The target is a Sel1 repeat-containing protein from Sphaerotilaceae.

Target sequence: MRPWIALALSTLINLCCWPAAHAAEPVPAGESVAVLQGQADQGDRSARTRLARRYETGEGVPQDVGKAAQLYEQAAHLGDPDAQFALAAMFREGRGVEQDRLFSLVWLRKAATNGHPQARAMVGLPPLVPPPVPPAPAAAASR

Starting minibinder: DDDDEDLSDEQFERLMNNPHSLFEDLVEDVGMSPEFRQSFFLFRSLRNKYKAGKADDNTKRLLSILAKRMARILAAQ

Backbone model:
Amino acid sequence: MRPWIALALSTLINLCCWPAAHAAEPVPAGESVAVLQGQADQGDRSARTRLARRYETGEGVPQDVGKAAQLYEQAAHLGDPDAQFALAAMFREGRGVEQDRLFSLVWLRKAATNGHPQARAMVGLPPLVPPPVPPAPAAAASR
Amino acid sequence: DDDDEDLSDEQFERLMNNPHSLFEDLVEDVGMSPEFRQSFFLFRSLRNKYKAGKADDNTKRLLSILAKRMARILAAQ
Repeated sequence: MRPWIALALSTLINLCCWPAAHAAEPVPAGESVAVLQGQADQGDRSARTRLARRYETGEGVPQDVGKAAQLYEQAAHLGDPDAQFALAAMFREGRGVEQDRLFSLVWLRKAATNGHPQARAMVGLPPLVPPPVPPAPAAAASR
Repeated sequence: DDDDEDLSDEQFERLMNNPHSLFEDLVEDVGMSPEFRQSFFLFRSLRNKYKAGKADDNTKRLLSILAKRMARILAAQ
């Protein structure tokens, strides 16, 4: 049973619902922050994103949104679309970083380019599962 | 309506400290507007000048204007 998919309805793009959808998955009780830290130190970008979520929510460590933003940024530069989407939301809201509209939009577009489903919907790109038919002639004709 | 505030020192430092590659993939995107590409190429040229220590007060102001223009274009697309 997957009611979480229905609750992760983040098609309300324009204003304020971004962060709630990406924070839905709890960390399993057996996985420690120390294990995530060790994996992140070895360069695991997915572990760095999961560690950032622990600091953002305060689960297993005292909440530290500044640390979360730093970890998301590191993972985002490594190409993790979940981190890119989370970082975009943090820049939009000014959480853990000073609010920055340009960097929010830049990271949102990069997450969309890397296939993040909510990011693609928010920038108006079609879902990846059926291939889109882009208006390629417009780019060639803009000369 | 429009954001008419100047960039804060932190926003400007972030803009100067991030690599050009952060933006270059966006510029190469087939759906990206020519206006964004033009703004980014001028931004890149001025940022290189600023980082080389050859900038004047107008260079910093132009960098801020271009950053706001790029944000406006991304938001409109």

All structures and effects on binding described here were computed, not measured.

## Mutant 1

Ser8Thr+Leu26Phe sharply lowered predicted affinity. In the starting design, the first incumbent, Ser8 hydrogen-bonded to target Glu98, and Leu26 rested against target Val106 and Arg109. The mutant had no reliable pose. Threonine keeps a hydroxyl, so crowding by the phenyl ring is a plausible, unproven cause.

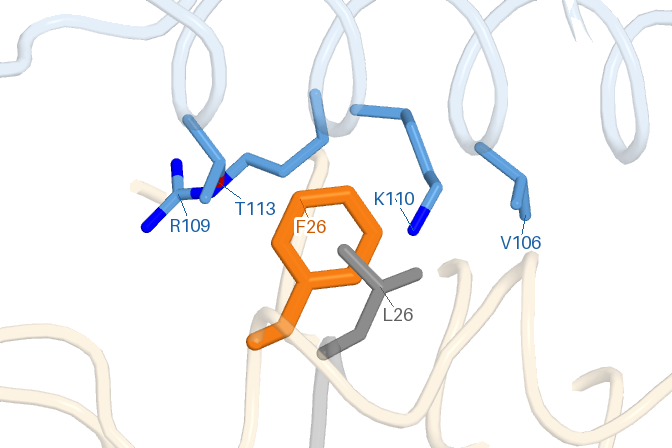
Leu26Phe near target Val106, Arg109 and Lys110, with the old side chain gray, the new one orange and target residues blue. Throughout, dashed lines are the polar contacts of just the one model drawn; the text follows the consensus of the predictions, so the two can differ.

## Mutant 2

Gln11Glu+Gln77Ala was expected to be a much weaker binder, and its placement was uncertain. Gln11 had hydrogen-bonded to the backbone of target Gln99, while Gln77 only grazed the target. Glutamate lacks glutamine's hydrogen-bond donor and may have been repelled by target Glu98 and Asp100.

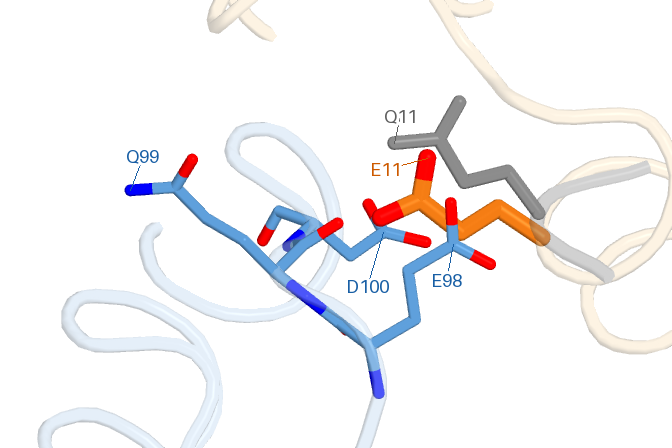
Gln11Glu, overlaid on the incumbent's pose, near target Glu98, Gln99 and Asp100.

## Mutant 3

Leu15Gly+Ala71Glu was computed to be highly unfavorable, leaving no dependable binding mode. Leu15 in helix 1 had packed against target Phe103, and Ala71 in helix 4 against target Arg101 and Leu102. Glycine removes a greasy side chain and loosens helices, while glutamate puts charge beside a leucine. Either could have hurt.

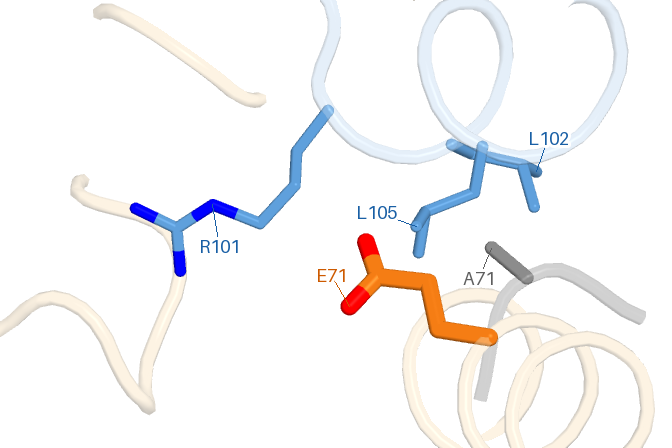
Ala71Glu beside target Arg101, Leu102 and Leu105.

## Mutant 4

With Phe23Ala+Leu26Ile, predicted affinity fell steeply and no clear pose emerged. Phe23 in helix 2 had covered target Leu102, Phe103 and Val106. Alanine probably left this hydrophobic patch unfilled, although isoleucine may also have fitted poorly against target Val106.

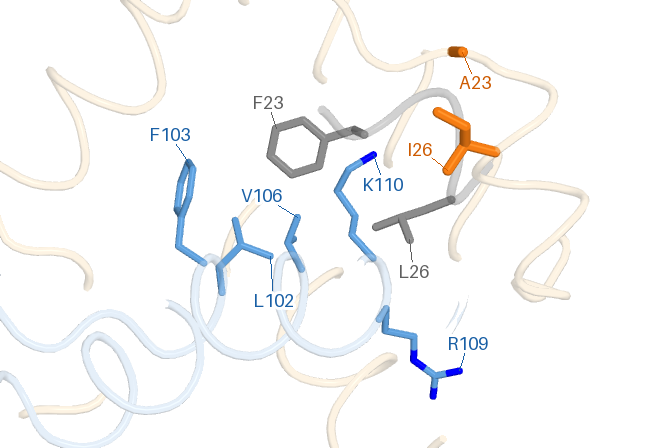
Phe23Ala and Leu26Ile, overlaid on the incumbent's pose, facing target Leu102, Phe103, Val106 and Arg109.

## Mutant 5

Val30Leu+Met70Ile+Ala75Phe gave a far weaker predicted binder that could not be docked with confidence. Met70 had leaned on target Leu102, Ala75 had brushed target Leu105, and Val30 had no lasting contact. Stiffer or bulkier side chains may have kept helix 4 from seating.

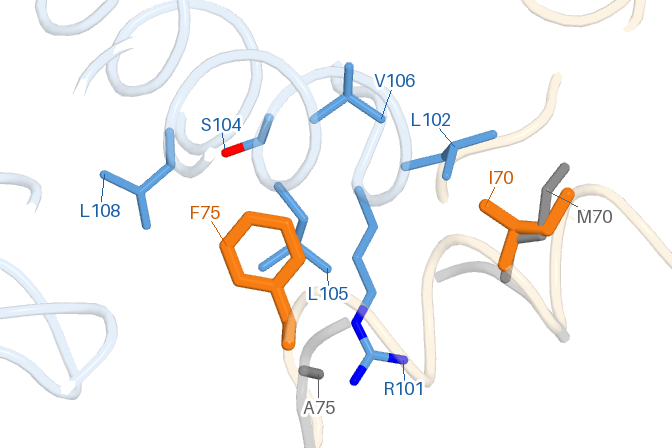
Met70Ile and Ala75Phe, overlaid on the incumbent's pose, near target Leu102 and Leu105.

## Mutant 6

Predicted affinity fell with Gln11Leu+Ser21Thr. The binder adopted a different pose, with Leu11 against target Leu102 and Thr21 lacking serine's faint contact with target Lys110. A leucine side chain cannot hydrogen-bond to the backbone of target Gln99, so a polar anchor may have been lost.

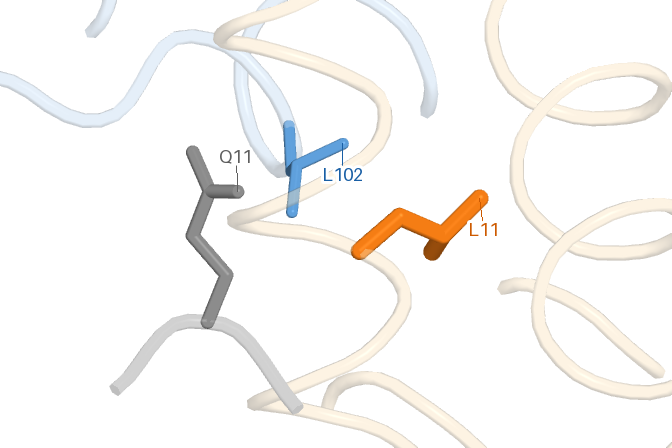
Gln11Leu beside target Leu102, with the old binder overlaid on the new pose.

## Mutant 7

Arg14Met+Leu15Ile+Ala67Leu was strongly unfavorable in the prediction, and the pose became unreliable. Arg14 had packed against target Phe91 and Phe103 while forming a salt bridge with target Asp100. Methionine can mimic the packing but not the charge. The other edits reshaped the surface facing target Phe103 and Leu102, so the cause remained open.

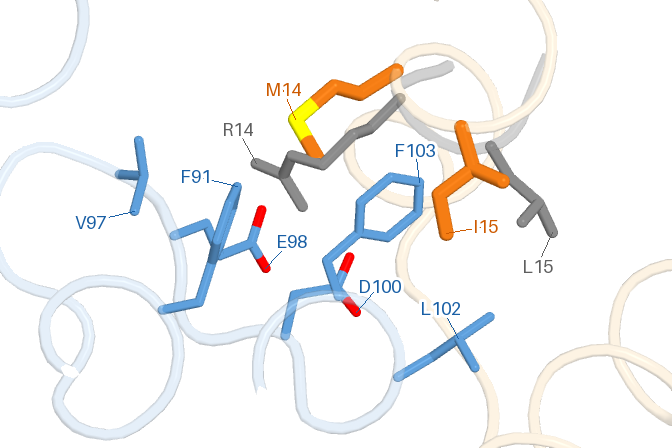
Arg14Met and Leu15Ile, overlaid on the incumbent's pose, near target Phe91, Asp100 and Phe103.

## Mutant 8

A much weaker binder was predicted for Ser8Asp+Ala67Pro, with no trustworthy complex. Aspartate replaced the hydrogen-bond partner of target Glu98 with a like charge. Ala67 had only skimmed target Leu102, but proline there could have kinked helix 4.

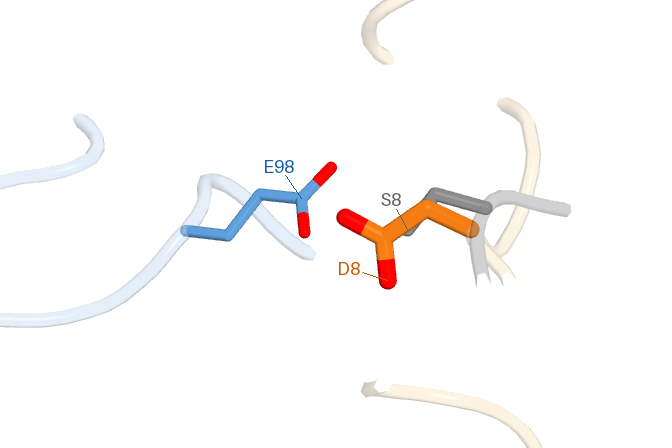
Ser8Asp, overlaid on the incumbent's pose, beside target Glu98.

## Mutant 9

Leu15Phe+Leu74Ile was computed to be unfavorable. The pose shifted, and position 15 moved from target Phe103 to Leu102, which binder Phe23 and Met70 no longer packed against. Leu74 had engaged target Leu105, Val106 and Arg109, the last also through a backbone hydrogen bond; Ile74 kept only Leu105. A new salt bridge from binder Asp29 to target Arg109 apparently did not compensate.

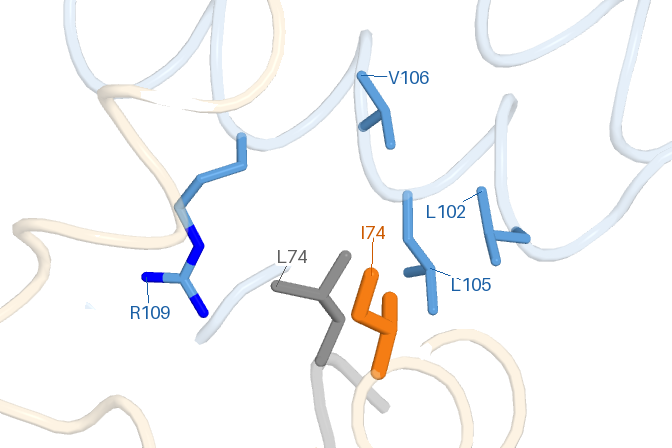
Leu74Ile near target Leu105, Val106 and Arg109.

## Mutant 10

Gln11Pro+Leu22Tyr cut predicted affinity drastically and left the pose unresolved. Proline removed the side chain bonded to target Gln99 and may have disturbed helix 1. Leu22 had nestled among target Phe103, Val106, Trp107 and Lys110, where tyrosine may have been too large.

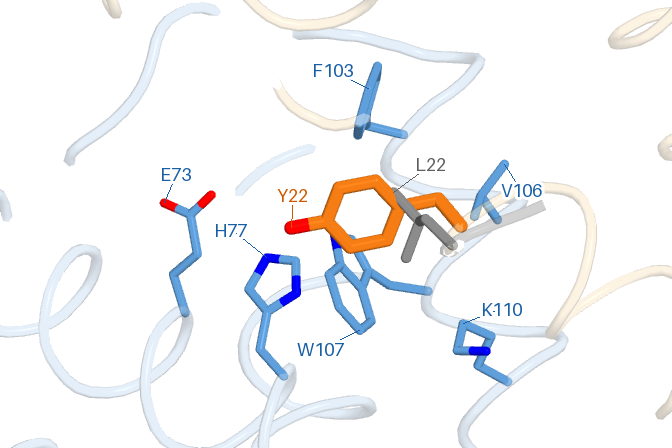
Leu22Tyr, overlaid on the incumbent's pose, among target Phe103, Val106, Trp107 and Lys110.

## Mutant 11

Leu22Val+Arg47His+Thr59Asp was expected to bind far more weakly and had no convincing placement. Valine shortened the side chain facing target Trp107 and its neighbors. Arg47 and Thr59 had no stable target contact, but their replacements changed the binder's charge and possibly its fold, so valine could not be singled out.

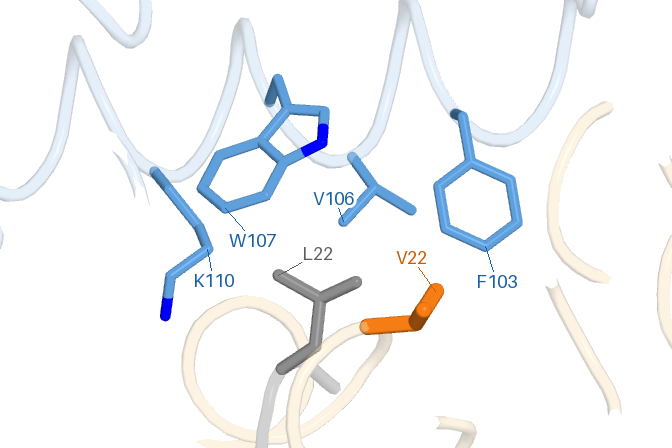
Leu22Val, overlaid on the incumbent's pose, near target Phe103, Val106, Trp107 and Lys110.

## Mutant 12

Leu15Thr+Pro34Leu lowered predicted affinity. Where leucine had packed against target Phe103, the smaller, more polar threonine made only glancing contact with it and Leu102, a likely cost. Position 34 remained out of contact, and binder Asp29 gained a hydrogen bond to target Thr113.

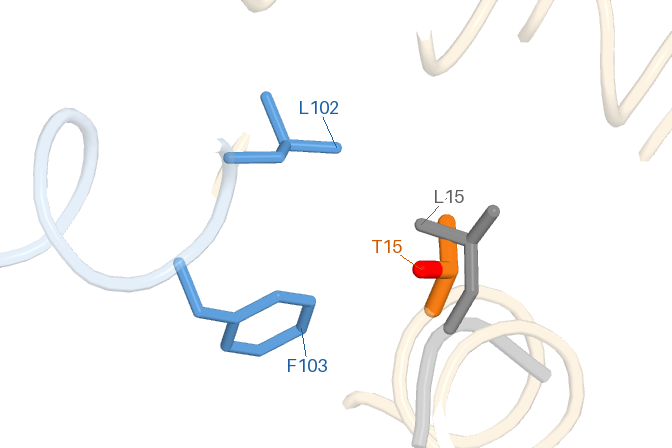
Leu15Thr beside target Leu102 and Phe103.

## Mutant 13

Predicted affinity rose with Asn18Thr+Arg44Ala, which became the incumbent. Loop residue 18 packed against target Phe103 before and after, and threonine's methyl group may suit that ring better than an amide. Position 44 had no regular target contact in either form. Binder Arg14 lost its packing against target Asp100, though the salt bridge survived.

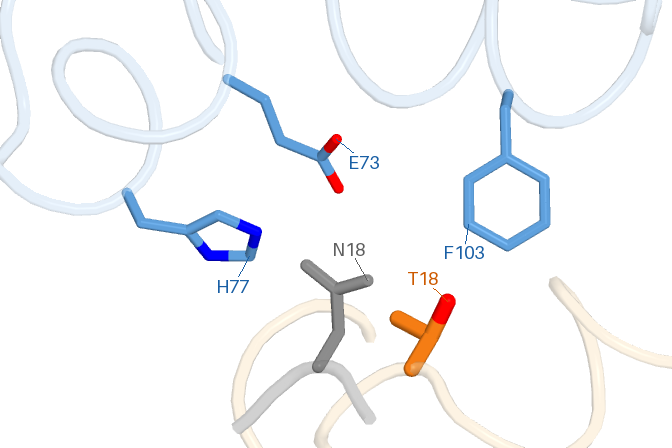
Asn18Thr near target Glu73, His77 and Phe103.

## Mutant 14

His20Leu+Phe41Ala was expected to be a stronger binder and was carried forward as the incumbent. Neither position, in helices 2 and 3 respectively, touched the target consistently before or after, so the contacts did not explain the gain.

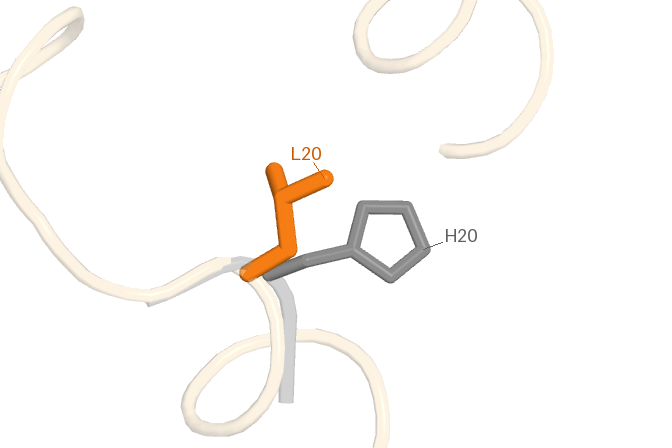
His20Leu, with no target residue close enough to be drawn.

## Mutant 15

Leu22Val+Val30Pro+Ser45Thr was computed to be favorable and replaced the incumbent. Val22 kept leucine's packing against target Trp107 and Lys110, gave up Val106, and gained a backbone hydrogen bond to Lys110. Positions 30 and 45 stayed out of contact, while binder Leu15 loosened from target Phe103 and binder Phe23 from target Leu102. The shorter side chain may have let the backbone approach, but Leu22Val also appeared in mutant 11, so the accompanying edits or the background evidently mattered.

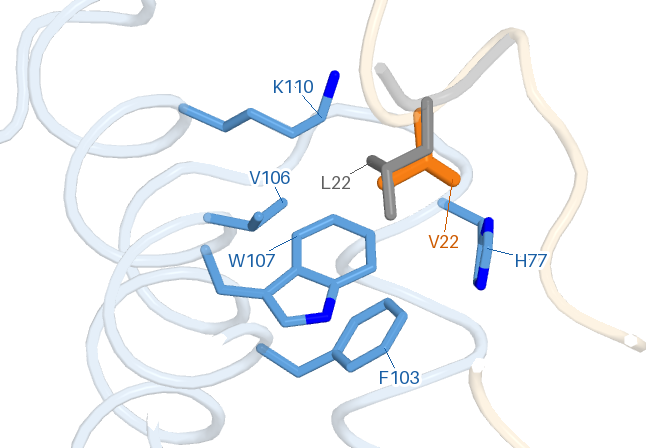
Leu22Val near target Val106, Trp107 and Lys110.

## Mutant 16

Gln11Tyr+Leu15Ile+Val22Asn caused a large fall in predicted affinity, and no firm pose remained. Tyrosine displaced the amide bonded to target Gln99, and asparagine put a polar group where valine had met target Trp107. Both were plausible costs, as was reshaping Leu15, although it now only brushed the target.

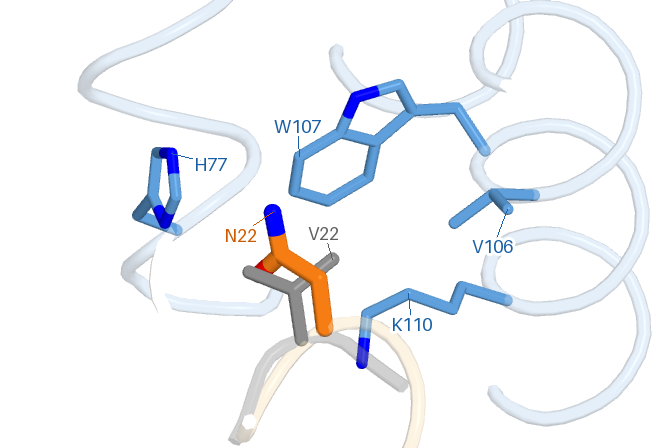
Val22Asn, overlaid on the incumbent's pose, near target Trp107 and Lys110.

## Mutant 17

Leu15Ile+Ala71Leu was predicted to be a much weaker binder. Ile15 restored packing against target Phe103, Leu71 still met target Leu102, and binder Pro19 reached target His77. However, binder Ser8 and Gln11 lost their hydrogen bonds to target Glu98 and Gln99, and binder Thr18 left Phe103. Added bulk or branching may have levered helix 1 out of position.

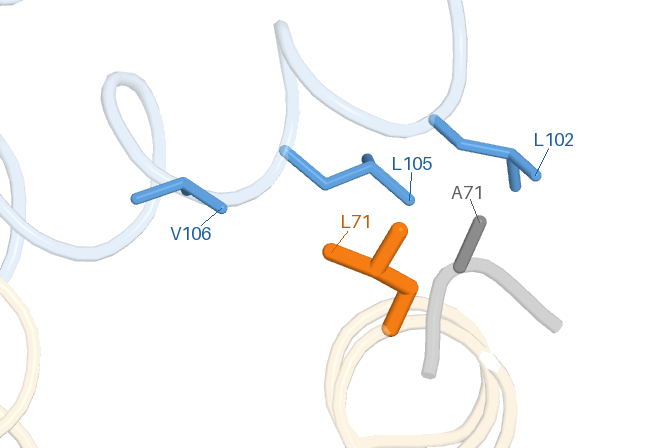
Ala71Leu beside target Leu102, Leu105 and Val106.

## Mutant 18

Glu5Ser+Asp9Glu+Arg14Phe was computed to be very unfavorable. Positions 5 and 9 made no sustained target contact. Phe14 preserved the packing against target Phe91 and Phe103 but could not form the salt bridge to target Asp100, probably the main loss. Binder Gln77 also lost a backbone hydrogen bond to target Arg109, while binder Gln11 and Leu15 gained packing against target Glu98 and Phe103, respectively.

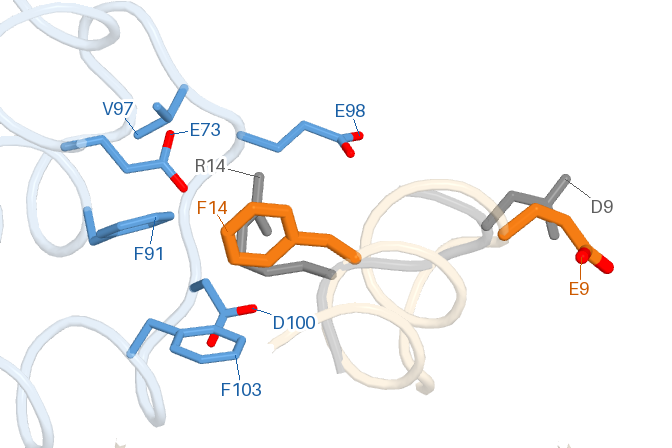
Arg14Phe and Asp9Glu near target Phe91, Glu98, Asp100 and Phe103.

## What the target wants

The best design was mutant 15, carrying Asn18Thr+His20Leu+Leu22Val+Val30Pro+Phe41Ala+Arg44Ala+Ser45Thr. It had a confidently modelled interface and far higher predicted affinity than the starting design.

Final sequence: DDDDEDLSDEQFERLMNTPLSVFEDLVEDPGMSPEFRQSFALFATLRNKYKAGKADDNTKRLLSILAKRMARILAAQ

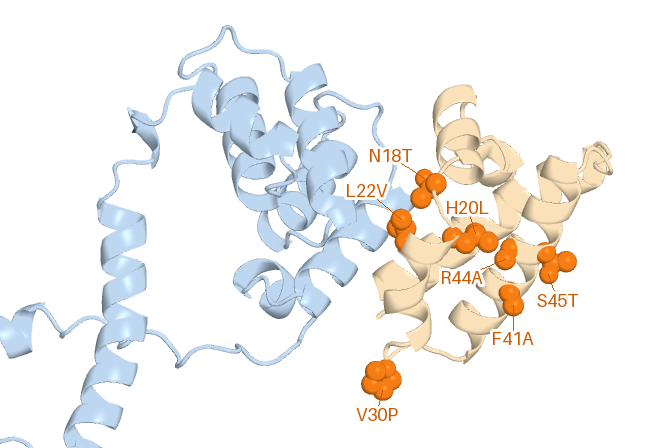
The whole final complex, with the target pale blue, the binder pale orange and side chains that differ from the start as orange spheres.

No edit was tested alone, so these preferences are inferences. Along the target's Glu98 to Asp100 loop, the predictions favored hydrogen-bonding Ser8 and Gln11 on the binder, with Arg14 supplying both positive charge and packing. On the target's hydrophobic helical face, they favored binder Thr18 and Phe23 against Phe103, Leu26 and Leu74 against Val106 and Arg109, and Met70 and a small Ala71 against Leu102. Binder position 22 suited an aliphatic side chain beside target Trp107, with valine favored in only one combination, while binder Asp25 paired with target Lys110.

The predictions disfavored mutants that added acids near target Glu98, removed the charge of binder Arg14, put proline in contacting helices, or enlarged binder positions 22, 26 or 71. Every mutant replacing binder Gln11 or Leu15 also fared worse. The predicted gains came with the main anchors retained, compact side chains at binder positions 18 and 22, and edits away from the interface.